# A nanobody against a Gemmatimonadota twin-arginine signal domain protein

The target, a twin-arginine translocation signal domain-containing protein from Gemmatimonadota, or possibly one domain of it, has the sequence: MPIPSLSRRRFVATCAATLGAGLLPRAGRAAPSPHPTPRPGITGAKVLTHEQLADSPKLVPLFDGVRAIPQIVDGIRCNCGCASMTGYYSLLSCFEGDAMARACPICQGQARLVTRLHKEGKTLDEIRVAVDAQFG

The starting binder is a 119-residue nanobody: QVQLQESGGGLVQAGGSLRLSCAASGITFSDAFMAWYRQTPGKQRERIAIIFLGDHTFYVDSVKGRFTISRDDAKNTMYLQMNSLIPEDTAVYYCNLYDMGKGRFRFFWGRGTQVTVSS

The predicted pose of the binder on its target:
Amino acid sequence: MPIPSLSRRRFVATCAATLGAGLLPRAGRAAPSPHPTPRPGITGAKVLTHEQLADSPKLVPLFDGVRAIPQIVDGIRCNCGCASMTGYYSLLSCFEGDAMARACPICQGQARLVTRLHKEGKTLDEIRVAVDAQFG
Amino acid sequence: QVQLQESGGGLVQAGGSLRLSCAASGITFSDAFMAWYRQTPGKQRERIAIIFLGDHTFYVDSVKGRFTISRDDAKNTMYLQMNSLIPEDTAVYYCNLYDMGKGRFRFFWGRGTQVTVSS
């Protein structure tokens, strides 16, 4: 008995979940790390202050916005590749220490999106979806 | 078509210096940032140095003070000056460019160049 093209239909249904996994190596893009889990008890205390940003005063409102919601920002992957640097945990890490966010337009853009959406009442999961859509 | 070409790798004794170059074609650096990554066998690539527009630079602690990233936008070339090399610096070094121009956010990678530091 010949096997009709319907066996291909059954085969396709069996493989539908694997197409998503097999299709997506994109030229020129590193596979994204998952969004990190916000660390329990995380605060904004290490986010650079106005005094520490004296050479970048236009960024102070953004750093203040990040400092106010560390539990959200610590749950966001930074899409500029910071996860590949020792000592970086999340987007929050870019606003601390040497503060890569002073120079990185991706860190800055992600933080503007995150702080805006949080102010609009979006959940962390909704914010992650938006970050992935725009920066992912 | 964007292409990145590394050069300057090789074998060097501990304490020595190397200068890596990454020449880019098919892209303008004006809206991009660039980085050097390295990878040892069995480990994930680590970004060790990054340079942004306006020559703002950032380094991991293990290379701070020994390595200097720089760029020459007129030549579409990025450099890594590596001084005071130690055997731990042995790795394949990759040039990386993150293009943000015209709303396109894409990483581009070079093929890598081997650096081997002998004791």
């Amino acid at each position: 008995m010949p096997i009709p093209s319907l066996s291909r239909r059954r085969f396709v249904a069996t493989c539908a979940a694997t197409l998503g996994a097999g299709l997506l190596p994109r030229a020129g893009r590193a596979a994204p790390s998952p969004h990190p889990t916000p660390r329990p008890g995380i605060t904004g205390a290490k986010v650079l202050t106005h005094e520490q940003l004296a050479d970048s005063p236009k960024l102070v409102p953004l750093f203040d916005g990040v400092r106010a919601i560390p539990q959200i920002v610590d749950g966001i992957r930074c899409n500029c590749g910071c996860a590949s640097m020792t000592g970086y945990y999340s987007l929050l890490s870019c606003f601390e220490g040497d503060a890569m966010a002073r120079a990185c337009p991706i860190c800055q853009g992600q933080a503007r999106l995150v702080t805006r959406l949080h102010k609009e009442g979006k959940t962390l999961d909704e914010i992650r979806v938006a970050v992935d859509a725009q920066f992912g | 078509q964007v292409q990145l070409q590394e050069s300057g790798g090789g074998l060097v004794q501990a304490g020595g210096s190397l200068r890596l170059s990454c020449a880019a074609s098919g892209i303008t650096f004006s809206d991009a940032f660039m980085a050097w990554y390295r990878q040892t066998p069995g480990k994930q690539r680590e970004r060790i140095a990054i340079i942004f527009l306006g020559d703002h630079t950032f380094y991991v602690d293990s290379v701070k003070g020994r390595f200097t990233i720089s760029r020459d936008d007129a030549k579409n070339t990025m450099y890594l000056q590596m001084n005071s090399l130690i055997p731990e610096d042995t790795a394949v070094y990759y040039c990386n460019l993150y293009d943000m121009g015209k709303g396109r956010f894409r990483f581009f990678w070079g093929r890598g160049t081997q650096v081997t530091v002998s004791s």

The site spans the target's Asn79 to Tyr88, Asp98 to Ile106, and the chain end around Phe135. The nanobody approaches it with its binding loops (CDR1 to CDR3) and framework, numbered sequentially rather than by an antibody scheme. At the outset, its Glu46 hydrogen-bonds to target Thr86, its Arg47 pairs main chain to main chain with target Ser84, and its Lys64 forms a salt bridge with target Asp98.

Every structure and every effect on binding described here is computed by a predictive model, and none is measured. Each round makes several swaps in the template, the best design so far.

## The loops facing target Cys80 to Ile106

Round 1 changes binder methionine 100 to isoleucine and phenylalanine 105 to proline, both in CDR3. The methionine lies against target Pro105 and Ile106, the phenylalanine against target Phe135. The pair is predicted to be about neutral, and the template stays. Both new residues reach only target Ile106, the proline faintly. Fresh packing of binder Phe33 on target Pro105 and binder Tyr98 on target Cys80 may offset the losses.

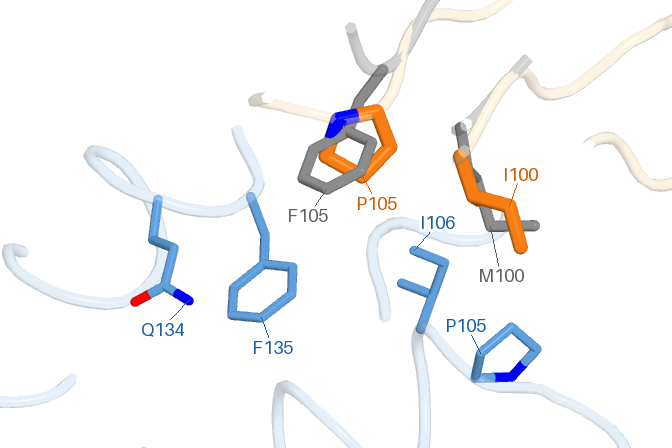
Binder methionine 100 to isoleucine and phenylalanine 105 to proline by target Pro105, Ile106 and Phe135, with old side chains gray, new ones orange and target residues blue. Only one of the repeated predictions is pictured each time, with dashes for its possible hydrogen bonds; the text follows the consensus of the predictions, so the two can differ.

Round 2 swaps binder isoleucine 50 to threonine, phenylalanine 58 to lysine and phenylalanine 108 to glycine. Phe58, in CDR2, covers target Asp98, Ala99, Met100 and Ala103; Ile50 grazes target Met100, and Phe108 has no stable partner. The variant comes out far behind in the prediction, with no reliable placement on the target. Polar replacements probably suit this largely nonpolar patch poorly, despite the nearby aspartate.

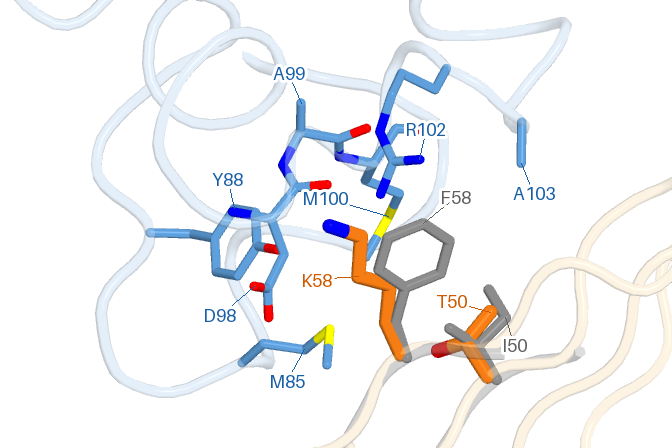
Binder phenylalanine 58 to lysine and isoleucine 50 to threonine, overlaid on the template's pose near target Asp98, Met100 and Ala103.

In round 3, binder phenylalanine 33 goes to leucine, phenylalanine 52 to asparagine, tyrosine 98 to serine and phenylalanine 105 to methionine. On the target, Phe33 touches Cys80, Phe52 spans Met100, Ala103 and Cys104, Tyr98 meets Ile106, and Phe105 meets Phe135. Binding is predicted to be severely impaired, and the model cannot settle on a complex. Losing so many aromatic rings at once plausibly strips away too much hydrophobic surface.

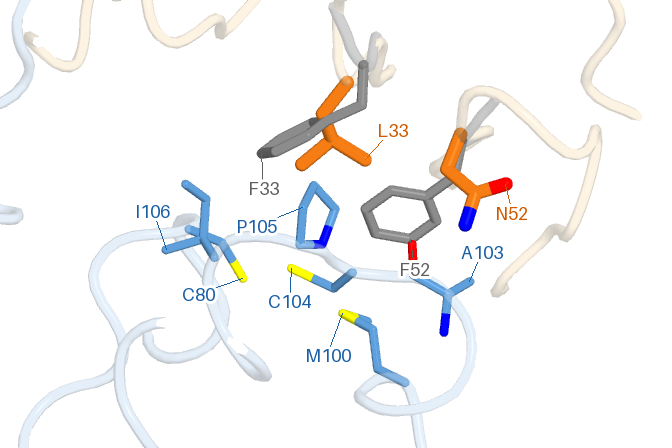
Binder phenylalanine 52 to asparagine and phenylalanine 33 to leucine, overlaid on the template's pose near target Cys80, Met100 and Cys104.

Round 4 pairs binder phenylalanine 33 to alanine with phenylalanine 107 to histidine. The first ring rests on target Cys80, while the second skims target Gly28 and Asn79 to Gly81. The design ranks worse. His107 hydrogen-bonds to the backbone of target Asn79, but Ala33 leaves Cys80 and only brushes target Ile106. The framework's bond from Glu46 to target Thr86 disappears, and Arg47 trades its main-chain pairing and packing with target Ser84 for a different hydrogen bond. Alanine may be too small to keep the binder seated.

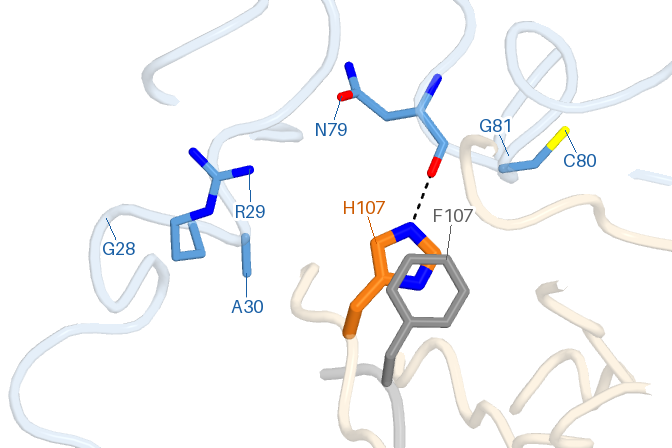
Binder phenylalanine 107 to histidine beside target Asn79, Cys80 and Gly81.

Round 5 takes binder alanine 32 to asparagine and glycine 101 to serine, neither of which consistently touches the target. The prediction puts the variant far behind, without a dependable binding mode. Contacts do not explain this, although a change in loop shape might.

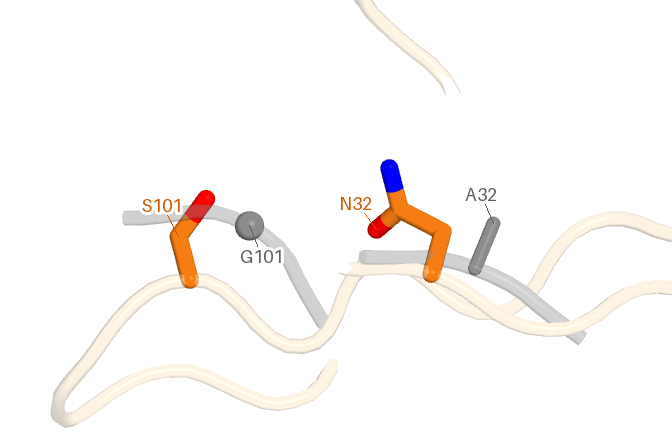
Binder alanine 32 to asparagine and glycine 101 to serine, with no target residue near enough to draw.

Round 6 changes binder tyrosine 98 to histidine and phenylalanine 108 to isoleucine. Only the tyrosine has a steady contact, with target Ile106. The variant ranks about level with the template, which is retained. His98 preserves that packing and Ile108 stays off the interface, suggesting that a smaller ring suffices at 98.

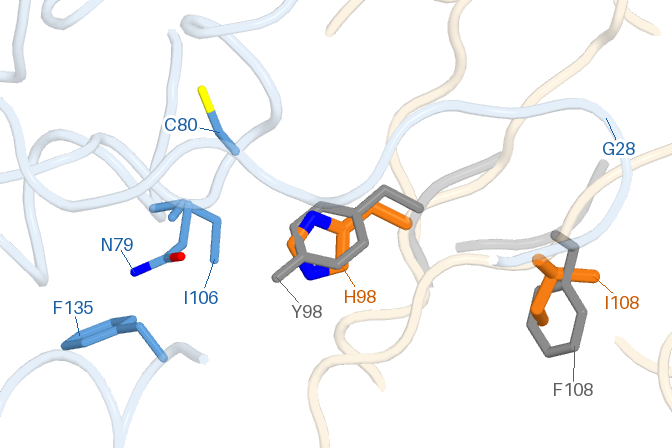
Binder tyrosine 98 to histidine and phenylalanine 108 to isoleucine near target Cys80, Ile106 and Phe135.

## CDR2 and the patch around target Met100

Round 7 swaps binder phenylalanine 52 to tyrosine, phenylalanine 105 to tyrosine and arginine 106 to leucine. Phe52 sits on target Met100, Ala103 and Cys104, Phe105 sits on target Phe135, and Arg106 makes no lasting contact. The set is predicted to be strongly deleterious, leaving no trustworthy complex. Position 52 may fit too closely to accept even a hydroxyl, though the other swaps could contribute.

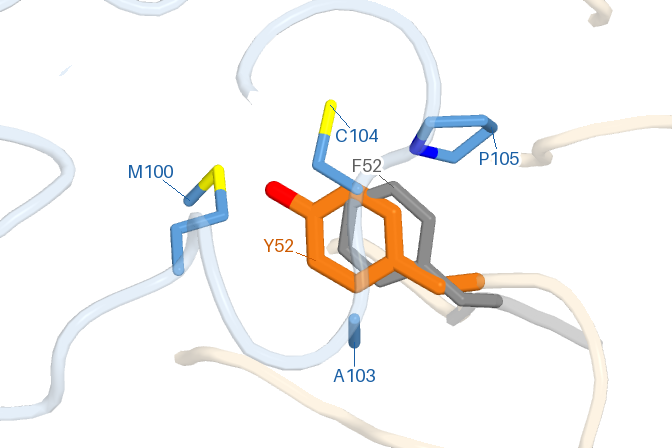
Binder phenylalanine 52 to tyrosine, overlaid on the template's pose against target Met100, Ala103 and Cys104.

Round 8 combines binder phenylalanine 33 to leucine with phenylalanine 58 to tryptophan, replacing the rings on target Cys80 and on target Asp98 to Ala103. It ranks far worse, and its placement is uncertain. Both swaps keep a hydrophobic character, so shape is the likelier problem: leucine branches, and tryptophan needs more room.

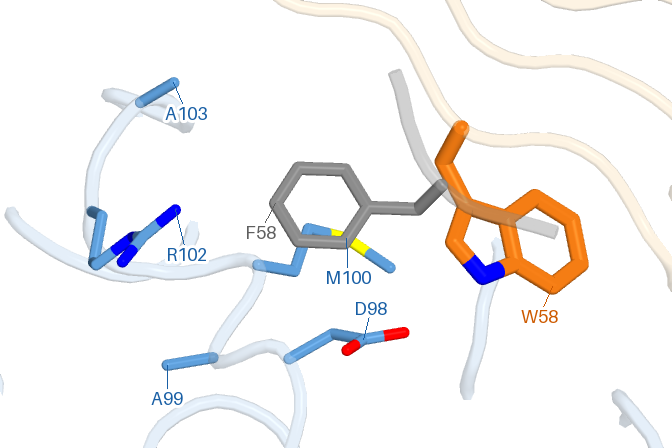
Binder phenylalanine 58 to tryptophan beside target Asp98, Ala99, Met100 and Ala103.

Round 9 again takes binder phenylalanine 58 to tryptophan, now with phenylalanine 105 to glutamine and phenylalanine 107 to glutamine. The old rings respectively cover the target's Met100 patch, touch its Phe135 and skim its Asn79 loop. This variant also falls far behind in the prediction, with no convincing docking. Tryptophan is the common factor with round 8, which casts suspicion on its bulk without isolating it.

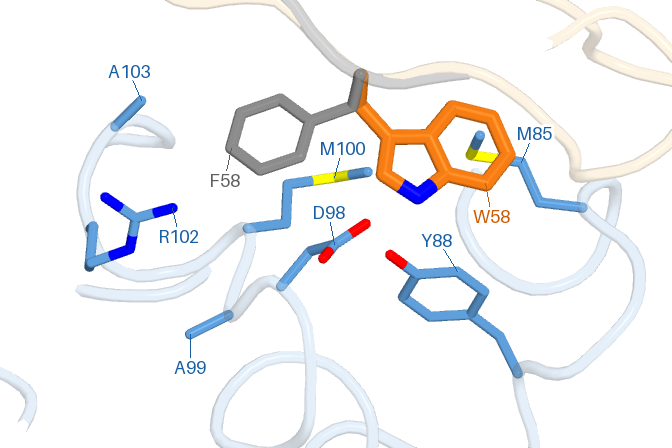
Binder phenylalanine 58 to tryptophan, overlaid on the template's pose near target Tyr88, Asp98 and Met100.

## CDR1, CDR3, the Asn79 loop and the target's chain end

Round 10 changes binder aspartate 31 to proline, histidine 56 to threonine, phenylalanine 105 to proline and phenylalanine 107 to histidine. Asp31 has no regular partner, His56 touches target Ala103, Phe105 touches target Phe135, and Phe107 lies loosely by target Asn79. Together the swaps are predicted to improve binding, and they become the template. Thr56 keeps Ala103, Pro105 grazes the target's chain end, and binder Ile50 settles onto target Met100. His107 bonds to the Asn79 backbone and packs on target Cys80. Unlike phenylalanine, histidine can hydrogen-bond to an exposed main chain, which may help now that the framework bonds lost in round 4 survive.

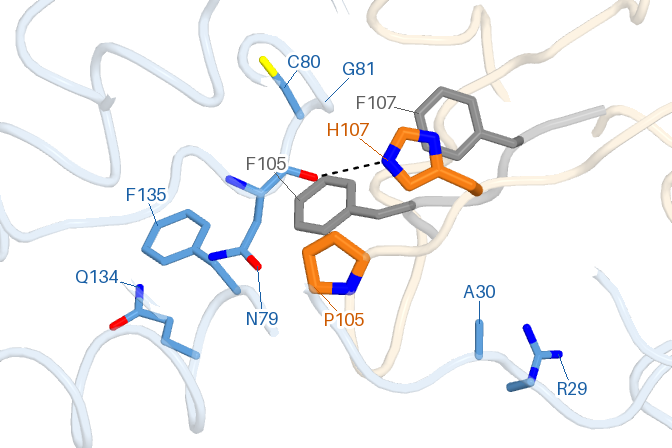
Binder phenylalanine 107 to histidine and phenylalanine 105 to proline near target Asn79, Cys80 and Phe135.

Round 11 swaps binder threonine 28 to isoleucine and glycine 103 to arginine, both lacking stable target contacts. The design comes out ahead in the prediction and is carried forward. Neither new side chain engages the target, but binder Arg104 now packs on target Gly136 and bonds to the backbone of target Ala133, while binder Arg106 bonds to that of target Gln134. Replacing a flexible glycine may reorient CDR3 toward the chain end.

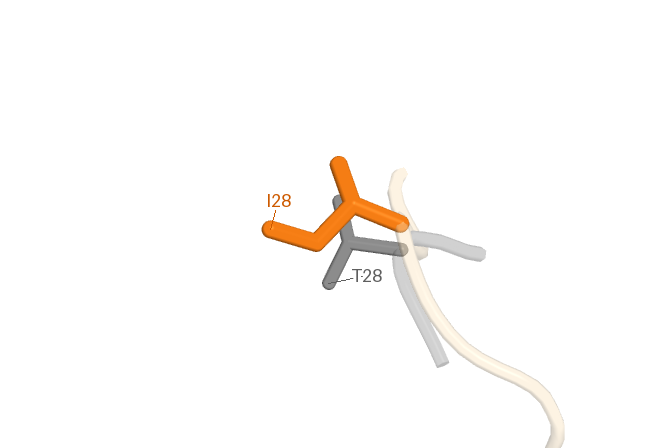
Binder threonine 28 to isoleucine, with no target residue within drawing range.

In round 12, binder phenylalanine 33 goes to aspartate and phenylalanine 52 to leucine. In this template, Phe33 touches target Cys80 and Ile106, and Phe52 covers target Met100 and Ala103 to Pro105. The pair is predicted to impair binding greatly, and no credible pose emerges. Burying a carboxylate among nonpolar residues is probably costly, and leucine lacks the ring's broad face.

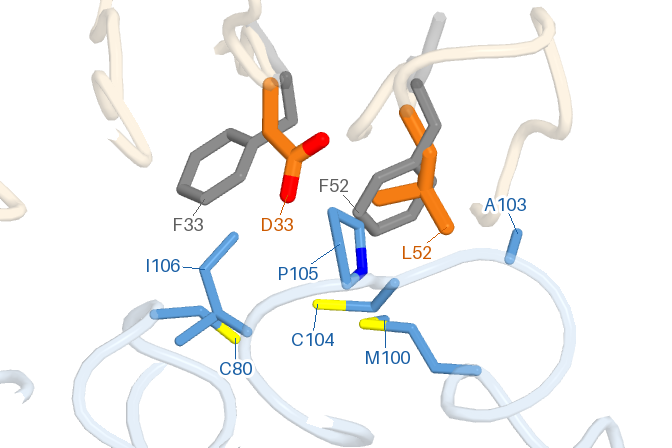
Binder phenylalanine 52 to leucine and phenylalanine 33 to aspartate, overlaid on the template's pose near target Cys80, Met100 and Ile106.

Round 13 changes binder tyrosine 59 to leucine, arginine 104 to tyrosine and histidine 107 to tyrosine. On the target, Tyr59 brushes Met85, Arg104 bonds to the backbone at Ala133 and Gly136, and His107 holds Asn79 and Cys80. The variant ranks far worse. Leu59 loses touch, Tyr104 merely packs on Gly136, and Tyr107 bonds to the backbone from Asn79 to Gly81. The binder shifts, however, and its framework loses the bonds to target Thr86 and Ser84, which probably outweighs the new ones.

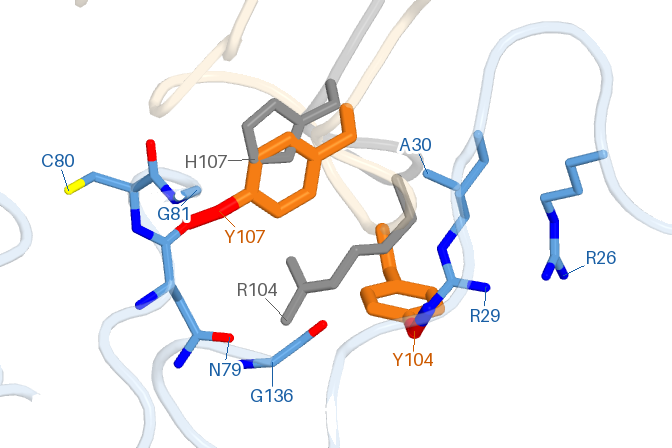
Binder histidine 107 to tyrosine and arginine 104 to tyrosine by target Asn79, Cys80, Gly81 and Gly136.

## Around target Cys80 and Met100

Round 14 swaps binder phenylalanine 33 to methionine, isoleucine 50 to valine and tyrosine 98 to isoleucine. Phe33 and Tyr98 both touch target Cys80 and Ile106, Tyr98 also bonds to the backbone of target Phe135, and Ile50 rests on target Met100. The combination is predicted to be beneficial and becomes the template. Met33 keeps Cys80, Val50 keeps Met100, and Ile98 keeps both packing partners. Binder Pro105 closes onto target Ile106 and Phe135, although binder Arg106 loses its hydrogen bonds and binder Arg104 its packing on target Gly136. Slimmer nonpolar side chains may let the surfaces nest more closely.

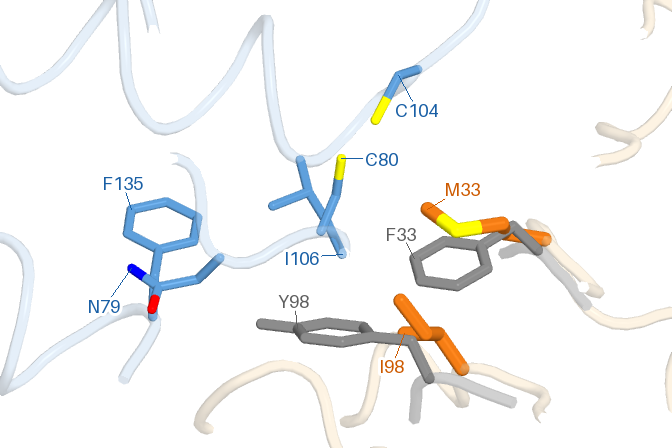
Binder tyrosine 98 to isoleucine and phenylalanine 33 to methionine near target Cys80, Ile106 and Phe135.

Round 15 takes binder methionine 33 to arginine, tyrosine 59 to methionine and histidine 107 to leucine. These residues respectively pack on target Cys80, graze target Met85 and bond to target Asn79. The prediction places the variant far behind. Arg33 bonds to the Cys80 backbone, but Met59 and Leu107 find no steady partners, and the framework bonds to target Thr86 and Ser84 break. A charge at 33 and the loss of hydrogen bonding at 107 are both plausible causes.

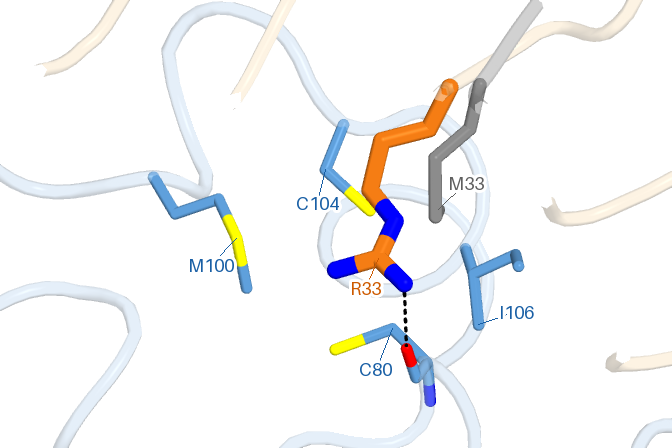
Binder methionine 33 to arginine among target Cys80, Met100, Cys104 and Ile106.

Round 16 changes binder alanine 32 to leucine, threonine 56 to valine, phenylalanine 58 to isoleucine and tyrosine 59 to arginine. On the target, Ala32 brushes Pro105, Thr56 touches Ala103, Phe58 covers Asp98 to Met100, and Tyr59 brushes Met85. The design ranks worse. Val56 and Arg59 keep the old contacts, and Leu32 packs on target Pro105, but binder Phe52 loses that residue and Ile58 misses target Ala99. Reduced aromatic coverage may be responsible.

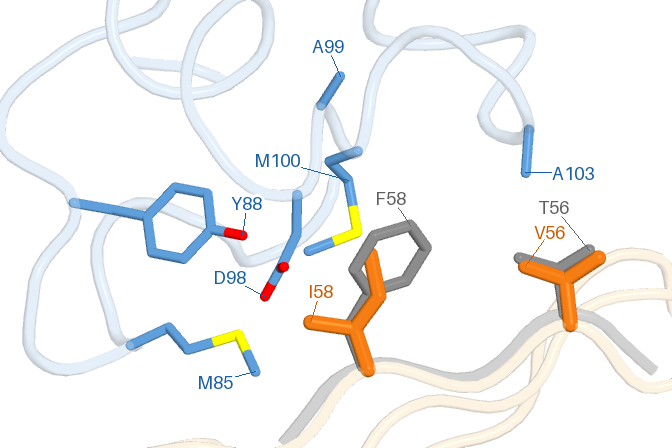
Binder phenylalanine 58 to isoleucine and threonine 56 to valine near target Asp98, Ala99, Met100 and Ala103.

## The interface as a whole

The best design is that of round 14, which also carries the swaps of rounds 10 and 11. It ranks far better than the starting nanobody, and its interface is predicted with confidence.

Its sequence is: QVQLQESGGGLVQAGGSLRLSCAASGIIFSPAMMAWYRQTPGKQRERIAVIFLGDTTFYVDSVKGRFTISRDDAKNTMYLQMNSLIPEDTAVYYCNLIDMGKRRPRHFWGRGTQVTVSS

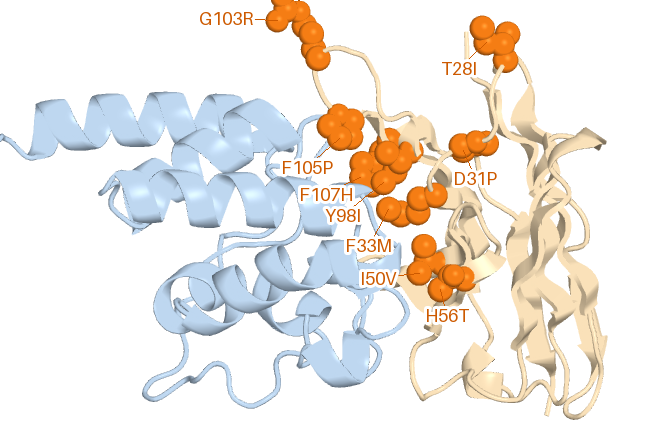
The whole complex, with the target pale blue, the binder pale orange and side chains that differ from the start as orange spheres.

Since swaps always come in groups, preferences at single positions remain inferences. The predictions favor phenylalanine at binder positions 52 and 58, over the target's Met100 patch, with a compact nonpolar residue at 50. Every variant replacing either ring ranks lower, as does every variant replacing binder Tyr59. Target Cys80 and Ile106 appear to want hydrophobic partners, here binder Met33, Ile98, Met100 and Pro105. At binder position 33, methionine and phenylalanine are favored, whereas alanine, leucine and charged residues occur only in lower-ranked designs.

Around this core, the predictions favor binder His107 on the backbone of target Asn79, binder Arg104 at the target's chain end, and an undisturbed framework, with Glu46, Arg47 and Lys64 holding target Thr86, Ser84 and Asp98. They argue against polar or oversized side chains in the core, and against any new hydrogen bond that comes at the cost of the framework's hold on target Ser84 and Thr86.